# Designing a nanobody against stage II sporulation protein AA

The starting design was a 121-residue nanobody set against a largely helical face of stage II sporulation protein AA, an anti-sigma F factor antagonist from Geodermatophilaceae. Every structure and binding outcome here came from computer prediction, and none was measured experimentally.

Target sequence: MDETTAPRAQGGTGQEHGTGGTTEVTTALEGDVATLTVTGELTEEARRPLVRTMTDLLLAEPGLRRVRLDTRAVSYVNSAGMAVLVQLQKLGQPRGVELVLVAPPAAVARPLQLSGLWLRFPVEE

Starting nanobody: QVQLVESGGGLVQAGGSLRLSCAASGFTISTAATWWYRQAPGKEREWVAAISAGGGRTWYADSVKGRFTISRDNAKNTVYLQMNSLKPEDTAVYYCNVLREYGDGYFDEYWGQGTQVTVSA

Predicted starting complex, target first:
Amino acid sequence: MDETTAPRAQGGTGQEHGTGGTTEVTTALEGDVATLTVTGELTEEARRPLVRTMTDLLLAEPGLRRVRLDTRAVSYVNSAGMAVLVQLQKLGQPRGVELVLVAPPAAVARPLQLSGLWLRFPVEE
Amino acid sequence: QVQLVESGGGLVQAGGSLRLSCAASGFTISTAATWWYRQAPGKEREWVAAISAGGGRTWYADSVKGRFTISRDNAKNTVYLQMNSLKPEDTAVYYCNVLREYGDGYFDEYWGQGTQVTVSA
């Protein structure tokens, strides 16, 4: 097996406007499944990078069936962040793309449970 | 106010060609990403082709690569799907879908009403 090719990764390489980023998103693709790894906070500031990433996937990956949202490194979620998750799900649904939460930590799961949104999202370990 | 109108569908023999149009009103289509989807009776909606907002990138489903071409005419505010070498398997209702992003992650999404394409053997 040739080991010279690394999978595509995006993340933590720069700041655009001189502030520390609170949300970083990287993407990995395997077949018809994309995994988005989110690091930092799920707040209003997460909307732009997450919607942009989701939209780019929907354009570039015609066979996409599932987006796995890996939130293990998310430290904080507020109501705006939960709204972003709902928006990503709504982008996928009419296109046949399922949004799935992967091993959400208590920092993610608890706010979703308290707000009544938990059952909205498929979860996998 | 905002409308997407698909047209250009019809009945065609296998091997023939059709050109579908998705005409936008109420916004500038070149500022939005556009997809074509199709849905045959009894089947799930299927992604067919896409063009980026700026028009610099296009993508195609494997089943249509080399036969279909997506393009945009900014003067007519219209996205096209040129369908060549049509097969009976291409029979479906074709839908135009547009996502108009505002730069802060908010967006508006529009779907057309669909245009029927029927390919006879």

Residues are numbered sequentially along each chain. The binder's CDR1 and CDR2 covered target Leu58, Leu59 and Ala60. Its CDR3 reached across target Glu44, Arg47, Arg48, Val51, Arg52, Gln87 and Leu91. Binder Tyr37, Asn97, Glu109 and Trp111 gathered around the target's loop residue Arg95.

## Round 1: Position 33

Changing alanine 33 to histidine in CDR1 was expected to help. Like alanine, histidine rested against target Leu59, and binder Glu101 now also touched target Thr55. The larger ring may have filled this part of the interface better. This became the best design so far.

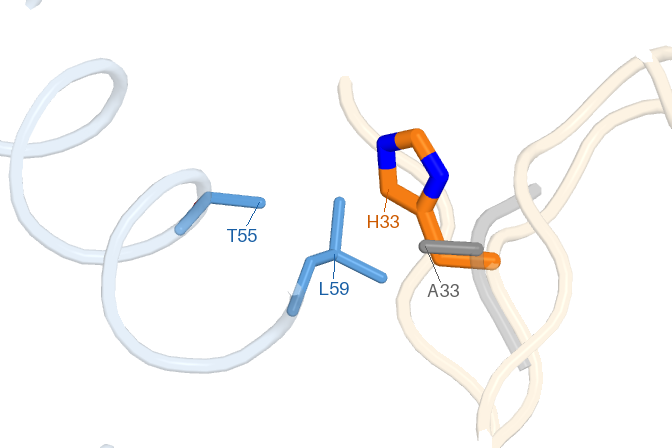
Alanine 33 to histidine beside target Thr55 and Leu59, with the old side chain gray, the new one orange and target residues blue. The close-ups each come from a single predicted structure, whose polar contacts are dashed; the text follows the consensus of the predictions, so the two can differ.

## Round 2: Positions 97, 99, 104 and 105

Asparagine 97 to aspartate, leucine 99 to glutamate, aspartate 104 to glycine and glycine 105 to asparagine together had a strongly negative predicted effect. The variant could not be placed reliably and was dropped. Binder Leu99 had nestled against target Thr55 and Leu91, where a charge would plausibly be costly, but no edit could be singled out.

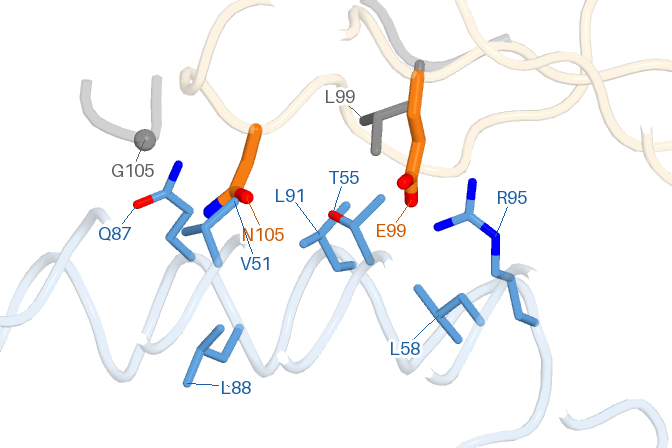
Leucine 99 to glutamate and glycine 105 to asparagine, laid onto the earlier pose near target Thr55, Gln87 and Leu91.

## Round 3: Position 105

Glycine 105 to threonine was expected to hurt badly. The glycine backbone had hydrogen-bonded to target Gln87, whereas threonine only grazed target Arg47. Binder Tyr106 also lost its hold on target Glu44. This stretch of CDR3 may need a backbone shape that comes easily only to glycine, which stayed.

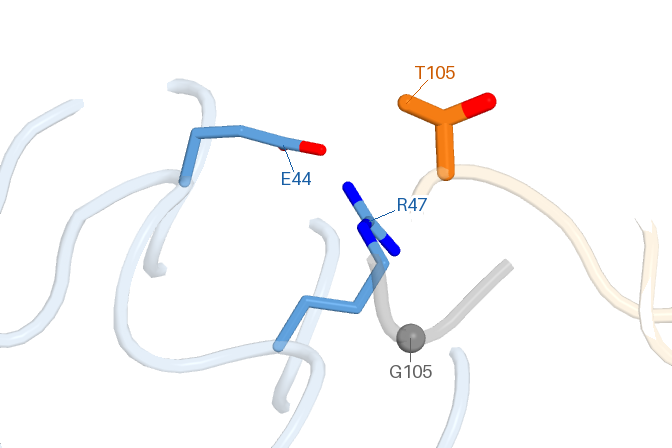
Glycine 105 to threonine near target Glu44 and Arg47, with the old binder laid onto the new pose.

## Round 4: Position 35

For tryptophan 35 to tyrosine, the predicted effect was large and negative. Tyrosine still lay against target Leu58 and Leu59 but lacked tryptophan's hydrogen bond to the Leu58 backbone. Binder Arg45 and Trp47 also lost bonds to the target backbone. Tryptophan was retained, its indole apparently supplying a well-placed donor as well as bulk.

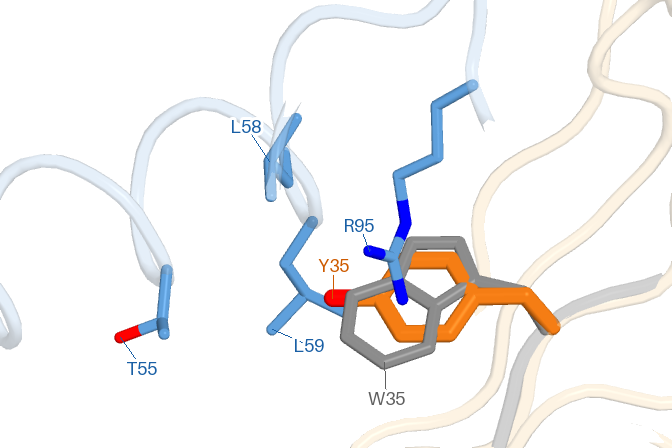
Tryptophan 35 to tyrosine among target Thr55, Leu58, Leu59 and Arg95.

## Round 5: Position 103

Glycine 103 to aspartate left predicted binding about the same. Either residue bonded to target Arg48 through its backbone, which may explain the tolerance. Binder Glu101 shifted its packing from target Thr55 to Val51 and Arg52. The edit was not kept.

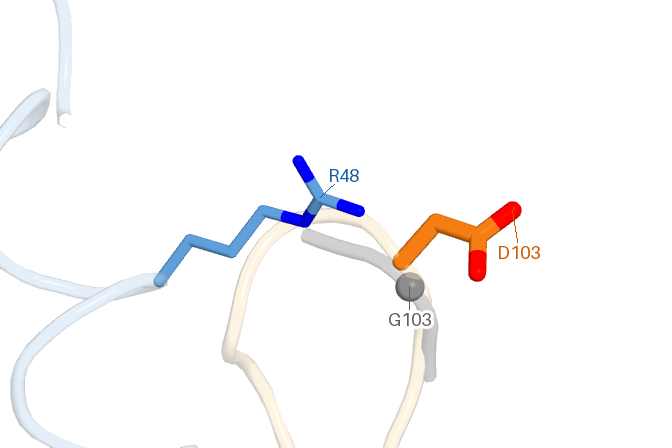
Glycine 103 to aspartate next to target Arg48.

## Round 6: Positions 33, 101, 103 and 106

The combination of histidine 33 to phenylalanine, glutamate 101 to phenylalanine, glycine 103 to serine and tyrosine 106 to glycine was expected to hurt greatly. No dependable binding mode emerged, and the set was discarded. It removed side chains that had bonded to target Arg52, Thr55, Glu44 and Arg47, though the cause remained unresolved.

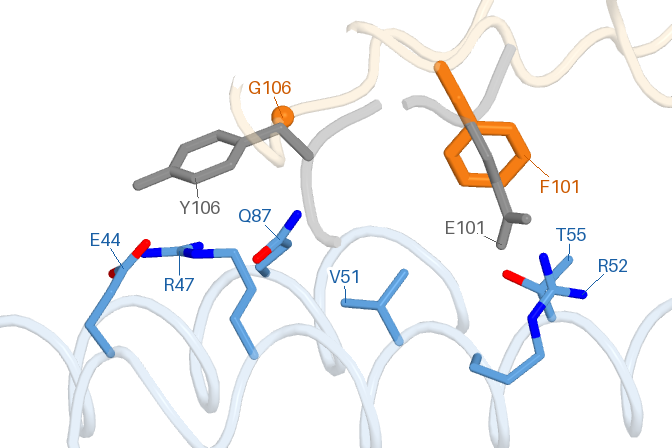
Glutamate 101 to phenylalanine and tyrosine 106 to glycine, laid onto the earlier pose near target Glu44, Arg47, Arg52 and Thr55.

## Round 7: Positions 99, 101, 105 and 106

Leucine 99 to lysine, glutamate 101 to phenylalanine, glycine 105 to arginine and tyrosine 106 to proline gave a sharply negative prediction. The variant's position was uncertain, and it was set aside. Added positive charge near an arginine-rich surface could have contributed, as could a stiffer CDR3 backbone.

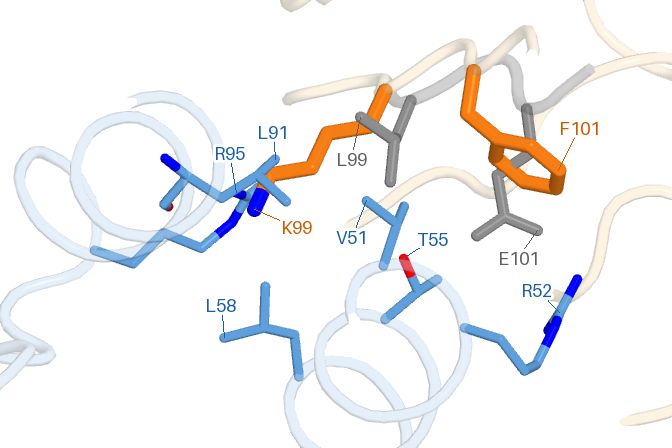
Glutamate 101 to phenylalanine and leucine 99 to lysine, laid onto the earlier pose near target Arg52, Thr55, Leu91 and Arg95.

## Round 8: Positions 97, 99, 101 and 107

A large loss in binding was predicted for asparagine 97 to phenylalanine, leucine 99 to glutamate, glutamate 101 to valine and phenylalanine 107 to tryptophan. Without a trustworthy pose, their effects could not be separated. Binder Asn97 had bonded to target Arg95, and binder Phe107 had fitted against target Val51, Gln87 and Leu91, perhaps leaving little spare room. None was kept.

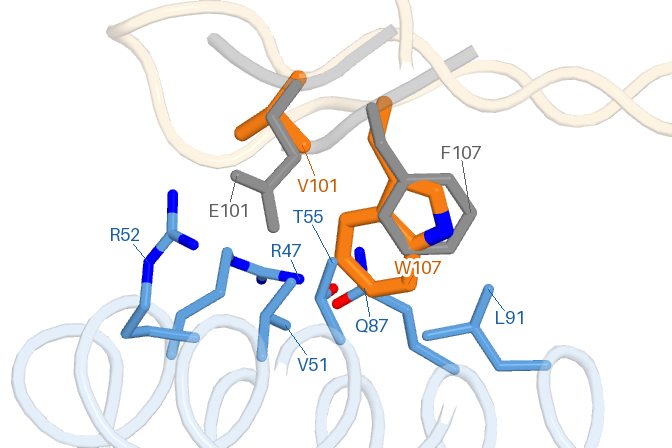
Phenylalanine 107 to tryptophan and glutamate 101 to valine, laid onto the earlier pose near target Val51, Arg52, Gln87 and Leu91.

## Round 9: Positions 103 and 106

Glycine 103 to histidine with tyrosine 106 to phenylalanine had an essentially neutral predicted effect. Histidine preserved the backbone bond to target Arg48. Phenylalanine stayed against target Arg47 but gave up tyrosine's hydrogen bonds to target Glu44 and Arg47, suggesting these were dispensable. The best design so far was unchanged.

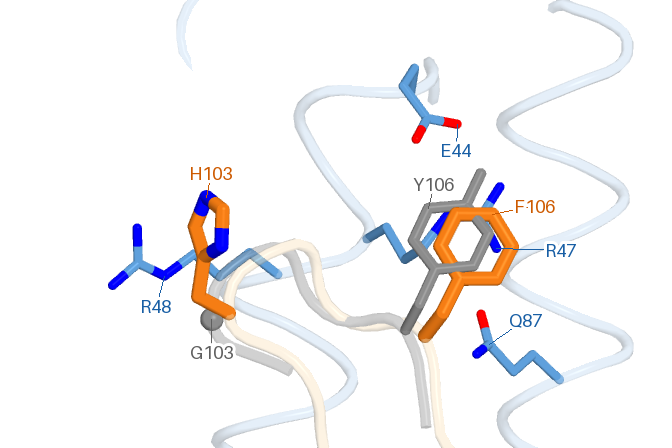
Tyrosine 106 to phenylalanine and glycine 103 to histidine near target Glu44, Arg47, Arg48 and Gln87.

## Round 10: Position 106

Tyrosine 106 to isoleucine was expected to hurt. Isoleucine touched target Arg47 without the tyrosine's hydrogen bonds, and binder Glu101 slipped off target Thr55. Similar losses had been tolerated before, so the contacts gave no clear explanation. A branched side chain may suit the arginine less well than a flat one. The edit was dropped.

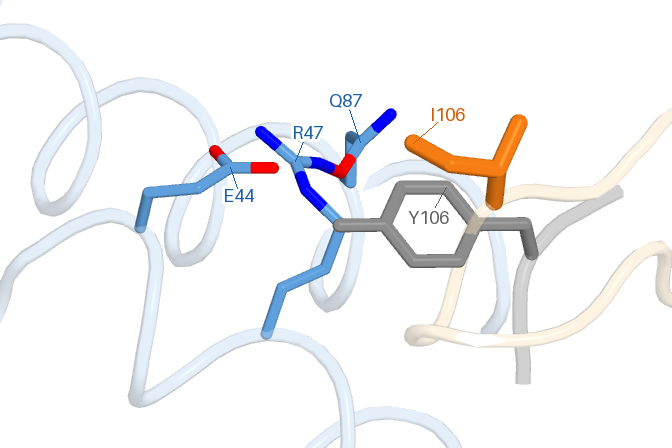
Tyrosine 106 to isoleucine near target Glu44, Arg47 and Gln87.

## Round 11: Positions 35, 103, 105 and 107

The predicted effect of tryptophan 35 to serine, glycine 103 to arginine, glycine 105 to leucine and phenylalanine 107 to threonine was severely negative. The variant had no credible placement and went no further. It stripped away aromatic rings that had covered target Leu58, Leu59, Val51 and Leu91, and replaced the sensitive binder Gly105, so several causes were plausible.

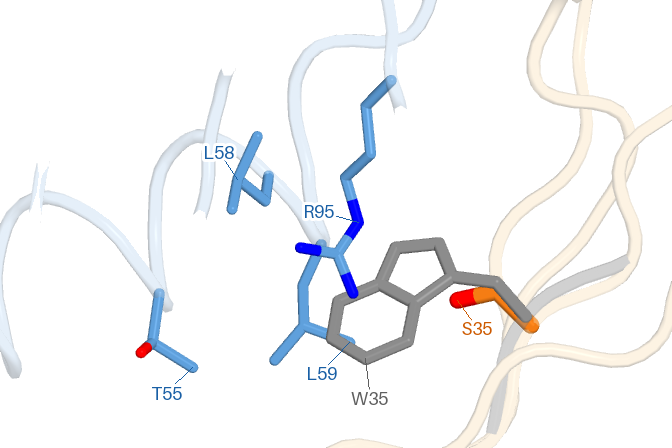
Tryptophan 35 to serine, laid onto the earlier pose near target Thr55, Leu58, Leu59 and Arg95.

## Round 12: Position 109

Glutamate 109 to threonine was expected to hurt a great deal. A salt bridge to target Arg95 became a neutral hydrogen bond. Despite some new contacts elsewhere, binder Trp35 lost its bond to target Leu58, binder Tyr37 its bond to target Arg95, and binder Glu44 its salt bridge to target Arg65. The negative charge probably helped anchor the whole arrangement, and glutamate stayed.

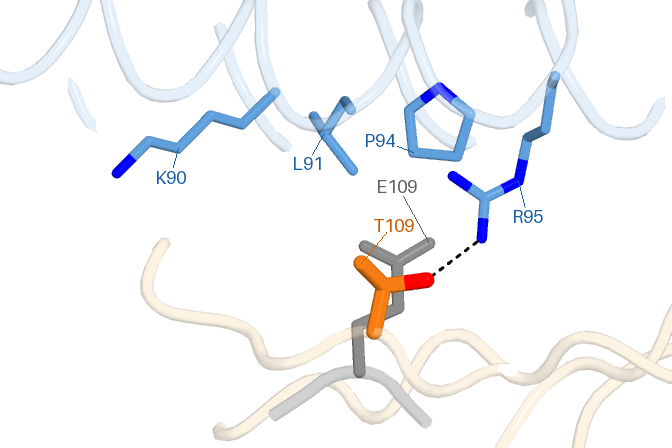
Glutamate 109 to threonine near target Lys90, Leu91, Pro94 and Arg95.

## Round 13: Position 33

Histidine 33 to leucine had a strongly negative predicted effect and was not kept. Leucine still met target Leu59, but binder Trp59 left target Ala60, and binder Glu101 lost its salt bridge to target Arg52 and its packing against Thr55. A hydrophobic neighbour for Leu59 was apparently not enough.

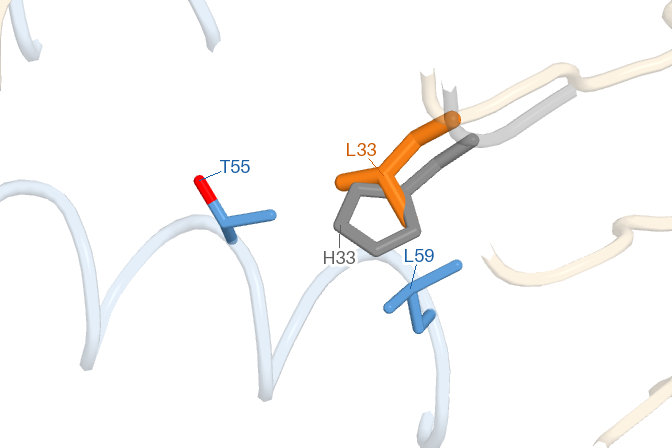
Histidine 33 to leucine beside target Thr55 and Leu59.

## Round 14: Position 33

Histidine 33 to methionine was expected to hurt considerably. Methionine reached target Thr55 as well as Leu59, while binder Glu101 lost its packing against Thr55. These small shifts did not account for the size of the drop. Histidine remained, its flat, polar ring seemingly a better match than either aliphatic chain.

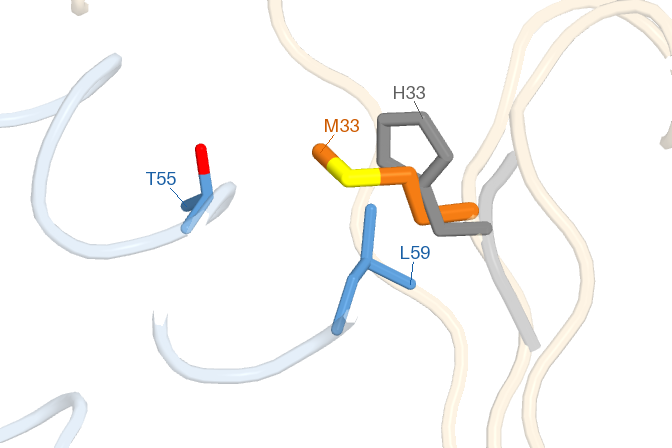
Histidine 33 to methionine beside target Thr55 and Leu59.

## Round 15: Positions 106 and 109

Together, tyrosine 106 to phenylalanine and glutamate 109 to aspartate were expected to make little difference. Phenylalanine again kept only the packing against target Arg47. Aspartate maintained the salt bridge to target Arg95, suggesting that charge mattered more than length there. The pair was not adopted.

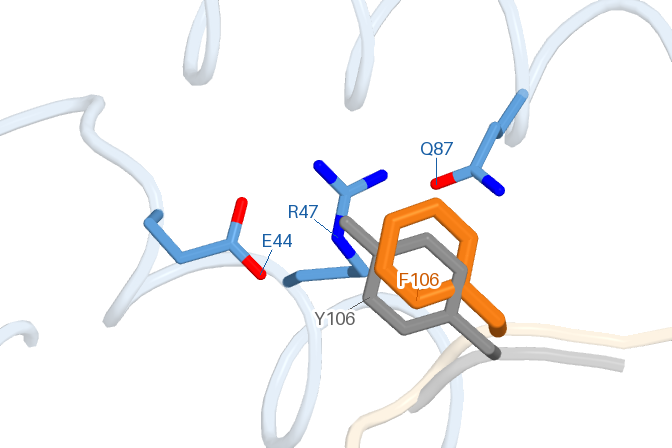
Tyrosine 106 to phenylalanine near target Glu44, Arg47 and Gln87.

## Round 16: Positions 103 and 108

For glycine 103 to histidine plus aspartate 108 to glutamate, the predicted effect was negative. Neither new residue held a lasting target contact, so the backbone bond from position 103 to target Arg48 was gone. Binder Asp104 gained a salt bridge to that arginine, but binder Phe107 left target Gln87 and Leu91. CDR3 may have shifted unfavorably, and both edits were discarded.

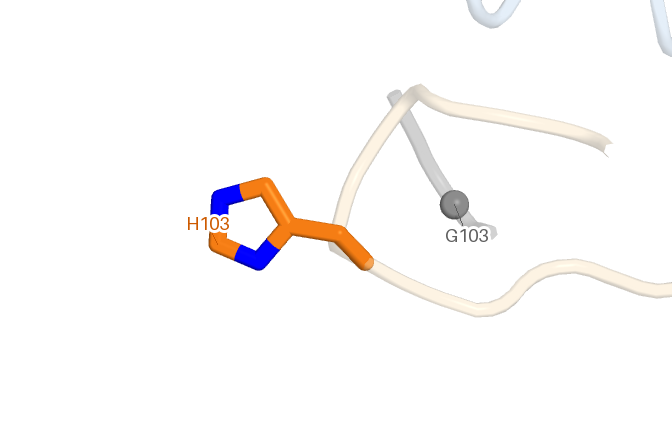
Glycine 103 to histidine, with the old binder laid onto the new pose and no target residue close enough to draw.

## Round 17: Positions 31, 97, 103 and 106

Threonine 31 to serine, asparagine 97 to serine, glycine 103 to histidine and tyrosine 106 to asparagine were jointly expected to help. Binder position 31 still had no stable contact, while Ser97 and His103 preserved the bonds to target Arg95 and Arg48, respectively. Binder Asn106 stayed against target Arg47 and traded tyrosine's hydrogen bonds for one to target Gln87.

Binder His33 also reached target Thr55, Trp35 met target Arg95, and Glu101 met target Val51. The overall fit may have tightened, though no single edit could be credited. All four were carried forward into the best design so far.

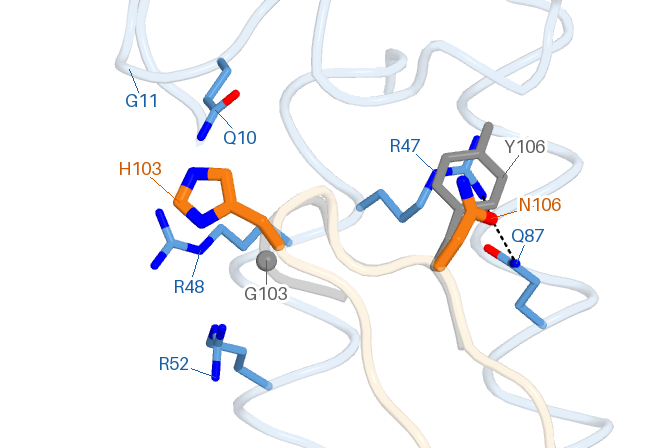
Tyrosine 106 to asparagine and glycine 103 to histidine near target Arg47, Arg48, Arg52 and Gln87, with the old binder laid onto the new pose.

## Round 18: Positions 101 and 109

Glutamate 101 to isoleucine with glutamate 109 to aspartate had a positive predicted effect. Isoleucine gave up the salt bridge to target Arg52 and settled against target Val51 and Thr55, whose methyl groups suit a nonpolar partner. Aspartate kept the salt bridge to target Arg95, although binder Tyr37 lost its hydrogen bond there. Better hydrophobic packing was a plausible explanation, but neither edit was tested alone. Both were kept.

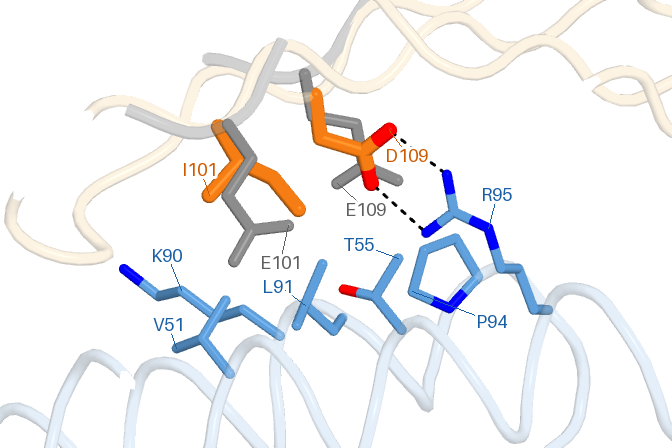
Glutamate 101 to isoleucine and glutamate 109 to aspartate near target Val51, Thr55, Leu91 and Arg95, with the old binder laid onto the new pose.

## The final design

The round 18 design was the best overall, with a confidently modelled interface and far better predicted binding than the start. Its new residues were Ser31, His33, Ser97, Ile101, His103, Asn106 and Asp109.

Final nanobody: QVQLVESGGGLVQAGGSLRLSCAASGFTISSAHTWWYRQAPGKEREWVAAISAGGGRTWYADSVKGRFTISRDNAKNTVYLQMNSLKPEDTAVYYCSVLRIYHDGNFDDYWGQGTQVTVSA

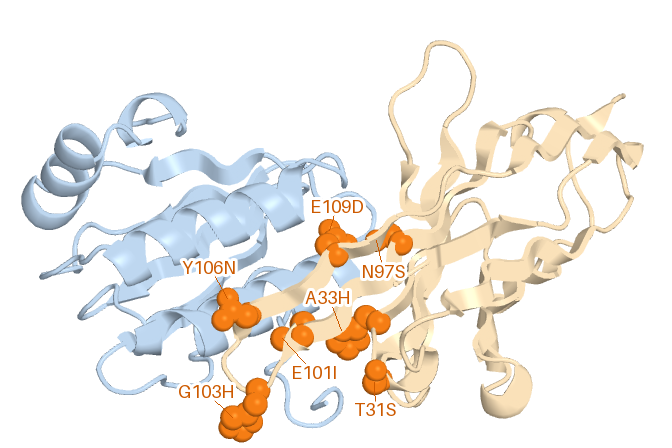
The whole final complex, with the target pale blue, the binder pale orange and side chains that differ from the start as orange spheres.

## What this target wants from a binder

The predictions favored histidine at binder position 33 and tryptophan at 35 over target Leu58 and Leu59, with the indole bonding to the target backbone. Binder Leu99, Ile101 and Phe107 gave nonpolar cover to target Val51, Thr55 and Leu91, though these positions were only ever edited in combination. Target Arg95 was best served by an acid at binder position 109, supported by a small polar residue at 97 and by Tyr37 and Trp111.

Binder position 103 was fairly permissive, and 106 accommodated an aromatic ring or asparagine against target Arg47. The predictions argued against leucine or methionine at binder position 33, tyrosine at 35, isoleucine at 106, and removing the charge at 109. Every variant that replaced binder Gly105 or put a charge at 99 also fared much worse in prediction.